Scientist: What surface does this nanobody cover on its target, a transcription activator effector binding protein from Bacillales? Here are the sequences.

Target: MNLIFINSVRTNNFKDELIMKKISELWQEASTQLSSREVVIYGVYYDYESDYKGDYSLSVAIESSKAVENNVQISEDSQYEVFNVNVEDDQGIINTWKEIWSREEEGTLNRAYSYDFEKYYPDGKIEIHIAIK

Starting nanobody: QVQLQESGGGLVQAGGSLRLSCTASGRTSDILSMGWFRQAPGKDREFVAAIGWSTGTSDNAGSVKGRFTISRDNAKNTVYLQMNSLKPEDTAVYYCAALDKNRPITNLRNVYWGQGTQVTVSS

Predicted structure:
Amino acid sequence: MNLIFINSVRTNNFKDELIMKKISELWQEASTQLSSREVVIYGVYYDYESDYKGDYSLSVAIESSKAVENNVQISEDSQYEVFNVNVEDDQGIINTWKEIWSREEEGTLNRAYSYDFEKYYPDGKIEIHIAIK
Amino acid sequence: QVQLQESGGGLVQAGGSLRLSCTASGRTSDILSMGWFRQAPGKDREFVAAIGWSTGTSDNAGSVKGRFTISRDNAKNTVYLQMNSLKPEDTAVYYCAALDKNRPITNLRNVYWGQGTQVTVSS
């Protein structure tokens, strides 16, 4: 799978007190460039410093049918666990991440910390894809 | 759970000033940061200002830089937005937002929101 990264920020969920600005402006800028809801949009987490408590990069991305020099390629051999977000719950995304972190702490989810992504479908469906070892 | 209550909105003439307040209640011990967003009719909600709860470090959207100042009173779990030199384009519903340490943010759907307070700037 080939992803074209539109933009990027570097942040930390637990230490970066200005994360609201960074995330808000990341998505606002990407929304301006995409202009349409007819495509699947990805929020891609990568370049992890450590585990989920560490610094990470976040990019908004779209899928490309063409391999180009500045694409990020997700290997077809990469193993993923897919989590469905309850979109009827305004806390659905955060509750799904809390489930992921809880399972990681319990040792029932062995994260690779390569590329993880939120997948936003045009119909409003949301999935979180977690790379596993 | 965190609940947010905004106040201080209203009608003001261009060039005027308003001060918004937002008080957090409930489970407030882990607040990482608080901020303000606004939504004009027919537009998406946009970032205005944020302040770090521990450090007091703050930042504003470019569109309000130099006109709006965010501040905090940790003892009261309250943030303030001082809005000076108001323009008609500042007309919007202003929403308080809060993020605690246990809430990753991937988009704006993951923060605690207040109910909003209307600010109307007449020309």

Colleague: It covers a loop and the helix that follows, along with a second helix and nearby strand residues. Every structure and outcome here is a prediction, with no affinity measured. Numbering runs sequentially along each chain, without an antibody scheme.

The binder's CDR1 and CDR2 gather around target E17, and its framework lies against target M20, K21 and S24. CDR3 reaches an aromatic patch that includes target W27, W97 and Y120.

Scientist: The first trial is I105→F, in CDR3. What happens?

Colleague: Predicted binding is unchanged. The ring keeps isoleucine's contacts with target I19 and I23 and adds M20, but binder T106 loses its backbone hydrogen bond to target W27. Gains and losses may cancel, and I105 stays.

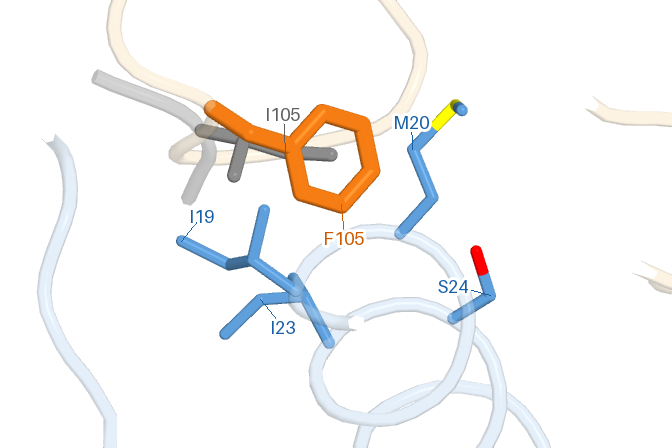
I105→F beside target I19, M20, I23 and S24, with the old side chain gray, the new one orange and target residues blue. Each close-up shows one of several predicted models, with close polar atoms joined by dashes; only those that persist from model to model count as bonds in the text.

Scientist: What about T57→V + N107→H, in CDR2 and CDR3?

Colleague: Computed binding goes up, and this becomes the current lead. Threonine only grazes target L18, whereas valine packs against it, plausibly because a methyl suits leucine better than a hydroxyl does. Histidine, like asparagine, rests on target W27 and hydrogen-bonds to Y120. A few other CDR3 contacts disappear. Both substitutions carry forward, though neither can be credited alone.

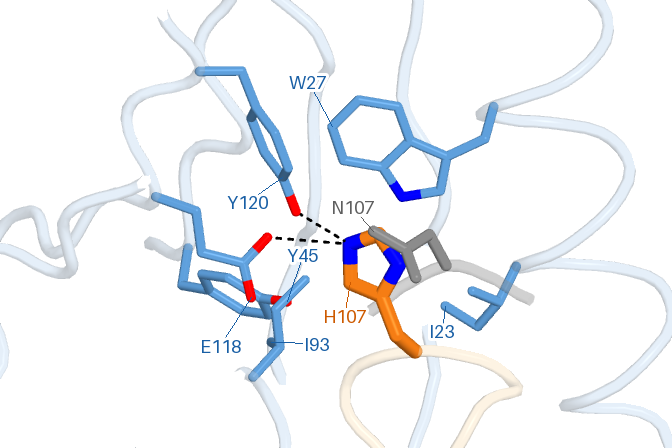
N107→H among target I23, W27, Y45, I93, E118 and Y120.

Scientist: And V111→Y, further along CDR3?

Colleague: It is predicted to weaken binding, so valine stays. Tyrosine still packs on target M20 and adds hydrogen bonds to its backbone and to S24. However, binder L32 leaves target F14, and binder W53 loses its backbone hydrogen bond to target E17. The larger ring may shift how the nanobody sits.

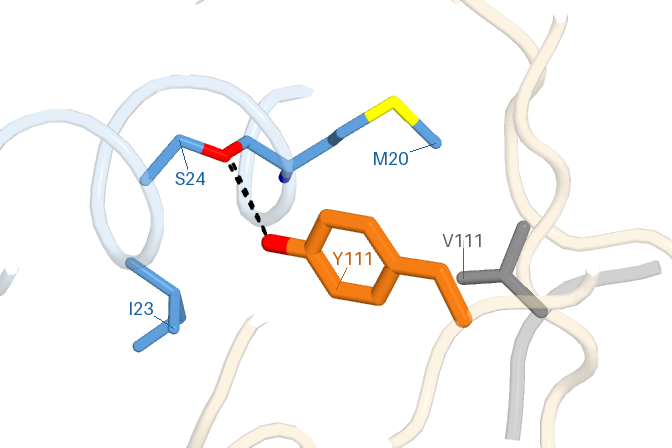
V111→Y near target M20, I23 and S24.

Scientist: How does R109→K fare in the same loop?

Colleague: The substitution is predicted to be harmless, but brings no gain and is not kept. Arginine only brushes target D90 and I93, and lysine brushes D90 and Q91. Exchanging positive side chains at the rim probably changes little.

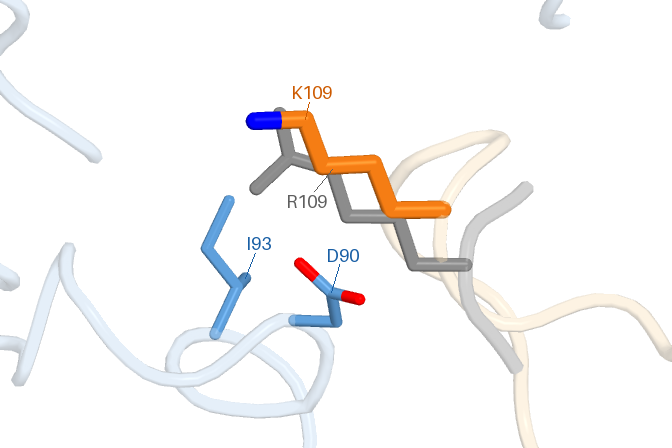
R109→K near target D90 and I93.

Scientist: What does T55→V do in CDR2?

Colleague: Predicted binding is reduced, so T55 remains. Valine preserves the packing and backbone hydrogen bond with target E17, but lacks threonine's hydroxyl, which also bonds to that glutamate. Since the shapes are so similar, the hydroxyl is the likely difference. A new backbone bond from binder G56 to E17 does not compensate.

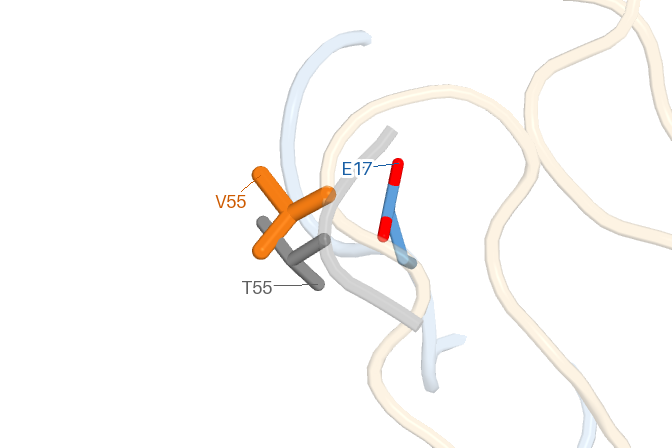
T55→V beside target E17.

Scientist: And S33→P + S54→R, in CDR1 and CDR2?

Colleague: Together they are predicted to destabilize the complex, and both are dropped. Arginine keeps serine's backbone bond to target E17 and adds packing and a salt bridge. Proline gives up S33's contact with E17, while neighboring binder L32 loses target F14 and E17. Proline's rigidity may distort CDR1, but the pair's effects cannot be separated.

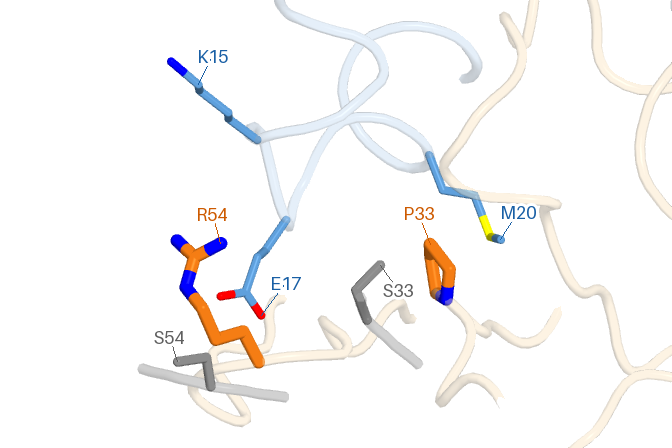
S33→P + S54→R near target K15, E17 and M20.

Scientist: What about S54→G alone?

Colleague: Computed binding holds level, and the current lead keeps serine. Both residues bond to target E17 through the backbone, which probably explains why the side chain can go.

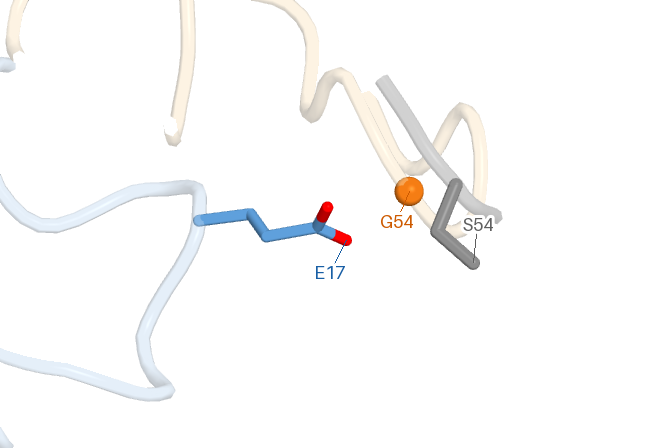
S54→G beside target E17.

Scientist: What comes of D59→R, also in CDR2?

Colleague: Computed binding goes down sharply, so aspartate stays. Both residues pack on target L18 and K21, but only aspartate forms a salt bridge with K21. Arginine presumably turns that attraction into repulsion. The binder's L32 contact with target F14 and its W53 bond to target E17 also disappear.

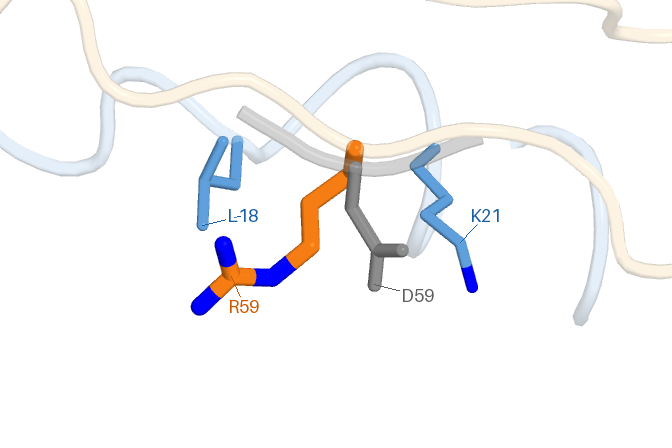
D59→R beside target L18 and K21.

Scientist: In CDR3, how does T106→I + H107→Y turn out?

Colleague: The pair is predicted to be harmful and is set aside. Isoleucine keeps threonine's contact with target W97 but trades Y45 for W101. Tyrosine stays on target W27 without histidine's hydrogen bond to Y120. Either change could be responsible.

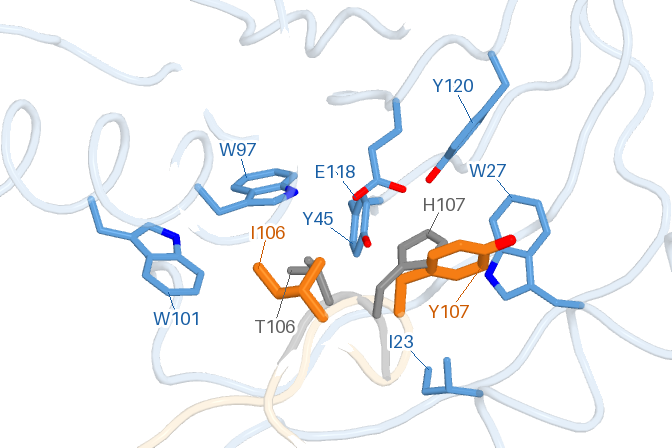
T106→I + H107→Y among target I23, W27, Y45, W97, W101, E118 and Y120.

Scientist: And H107→F by itself?

Colleague: Predicted binding is reduced, and histidine remains. Phenylalanine also packs on target W27, but cannot hydrogen-bond to Y120. Asparagine and histidine both make that bond, while neither larger ring does, suggesting that a compact polar group fits best.

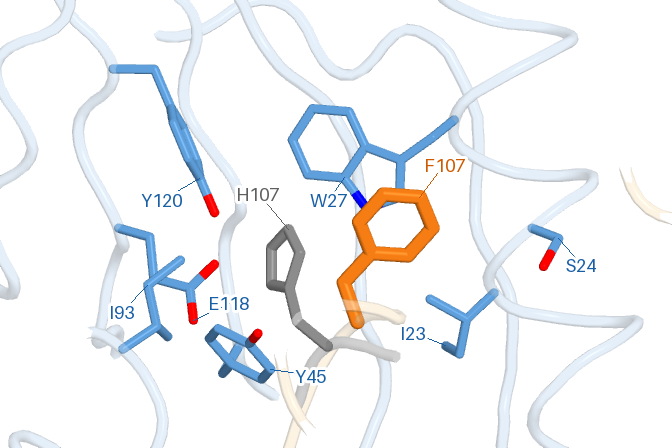
H107→F among target I23, S24, W27, Y45, I93, E118 and Y120.

Scientist: What does V57→H do in CDR2?

Colleague: It is predicted to weaken binding, so valine is retained. Histidine makes only glancing contact with target L18, as the original threonine did, and binder V111 loses target M20. A small nonpolar side chain seems the better partner for this leucine.

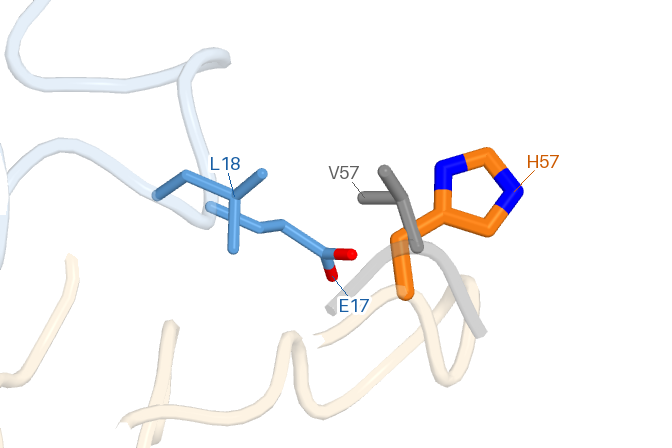
V57→H near target E17 and L18.

Scientist: How about L32→H + S33→D in CDR1?

Colleague: These are predicted to destabilize the complex severely, and neither is kept. Histidine replaces leucine's packing on target F14 with a hydrogen bond to its backbone. Aspartate adds packing and a backbone-directed bond at target M20, but lies against E17, where like charges may repel. Binder W53 also loses its bond to E17. The cost could come from either substitution.

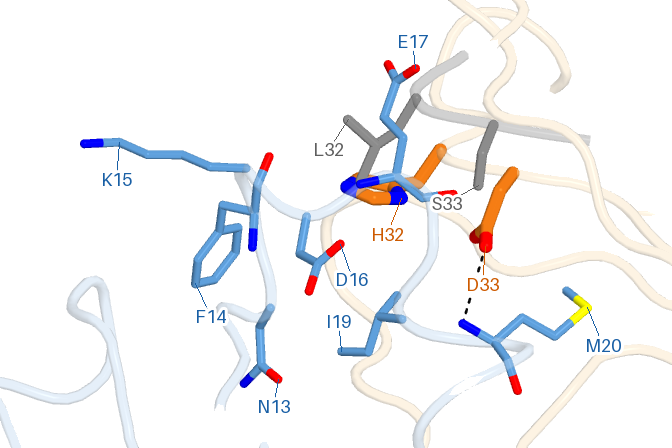
L32→H + S33→D near target residues N13 to E17, I19 and M20.

Scientist: And L32→F?

Colleague: Predicted binding is improved, making this the current lead. Leucine packs on target F14 and E17, and phenylalanine extends that to K15 and D16. The broad ring seems to cover the loop more fully, outweighing losses such as binder S33 on target E17 and binder V111 on target M20.

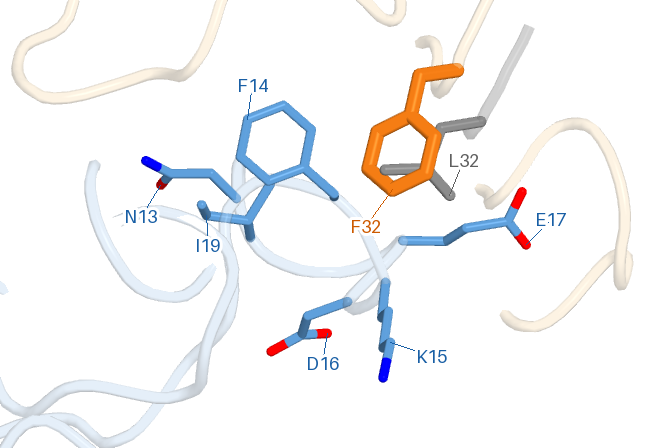
L32→F beside target residues N13 to E17 and I19.

Scientist: What happens with F32→S?

Colleague: Computed binding goes down steeply, so phenylalanine stays. Serine gives up the packing from target F14 through E17, keeping only a faint touch on E17. Binder W53 loses its bond to E17, although binder S54 gains one. Serine ranking below phenylalanine, as leucine does, suggests that nonpolar bulk matters here.

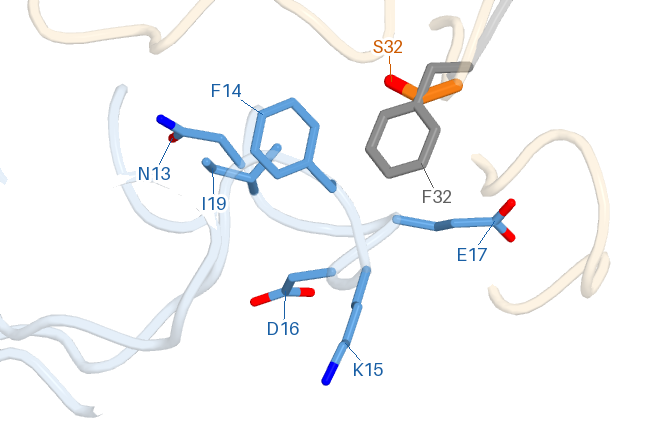
F32→S beside target residues N13 to E17 and I19.

Scientist: And G35→Y + R103→S, in CDR1 and CDR3?

Colleague: The combination is predicted to be very harmful and is discarded. Glycine hardly reaches target M20, whereas tyrosine packs on L18, M20 and K21 and hydrogen-bonds to the nearby target backbone. Yet binder V57 loses target L18 and binder I105 loses target I23, perhaps through crowding. Serine also forfeits arginine's hydrogen bond to target Q91, so the cause is unresolved.

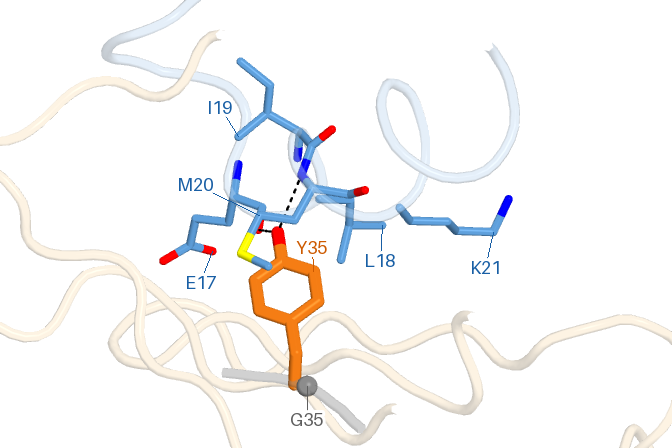
G35→Y beside target residues E17 to K21.

Scientist: Which design is best overall?

Colleague: The one carrying L32→F + T57→V + N107→H. Its predicted binding is greatly improved over the start, with moderate confidence in the modelled interface.

Final nanobody: QVQLQESGGGLVQAGGSLRLSCTASGRTSDIFSMGWFRQAPGKDREFVAAIGWSTGVSDNAGSVKGRFTISRDNAKNTVYLQMNSLKPEDTAVYYCAALDKNRPITHLRNVYWGQGTQVTVSS

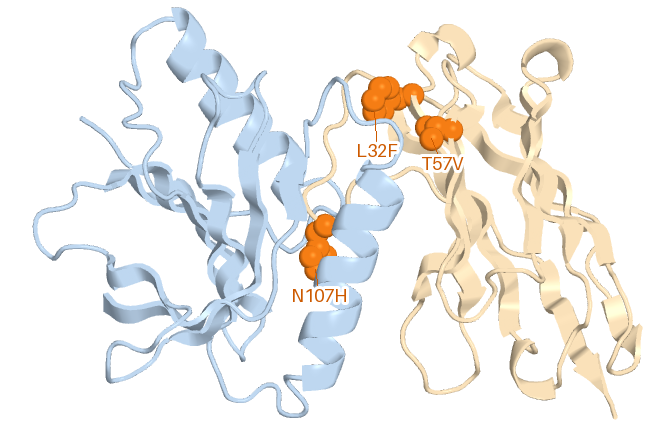
The final complex, with the target pale blue, the binder pale orange and side chains that differ from the start as orange spheres.

Scientist: So what does this target want from a binder?

Colleague: The predictions favor a broad nonpolar ring at binder position 32, covering target F14 through E17. They favor backbone hydrogen bonds from binder 53 to 55 around target E17, reinforced by the hydroxyl of T55. Valine at 57 suits target L18, and a negative charge at 59 suits target K21.

At binder 107 they favor a compact polar residue against target W27 and Y120, although the final model shows only packing on Y120. Binder F37, F47 and I105 supply nonpolar cover for the helix around target M20. Positions 54, 105 and 109 tolerate the single substitutions tried.

The predictions argue against a positive charge at 59, a small polar residue at 32, losing the hydroxyl at 55, and larger rings at 57, 107 or 111. New hydrogen bonds or salt bridges are no guarantee of a gain, especially when CDR1 or CDR2 loses contact with the target's F14 to E17 loop.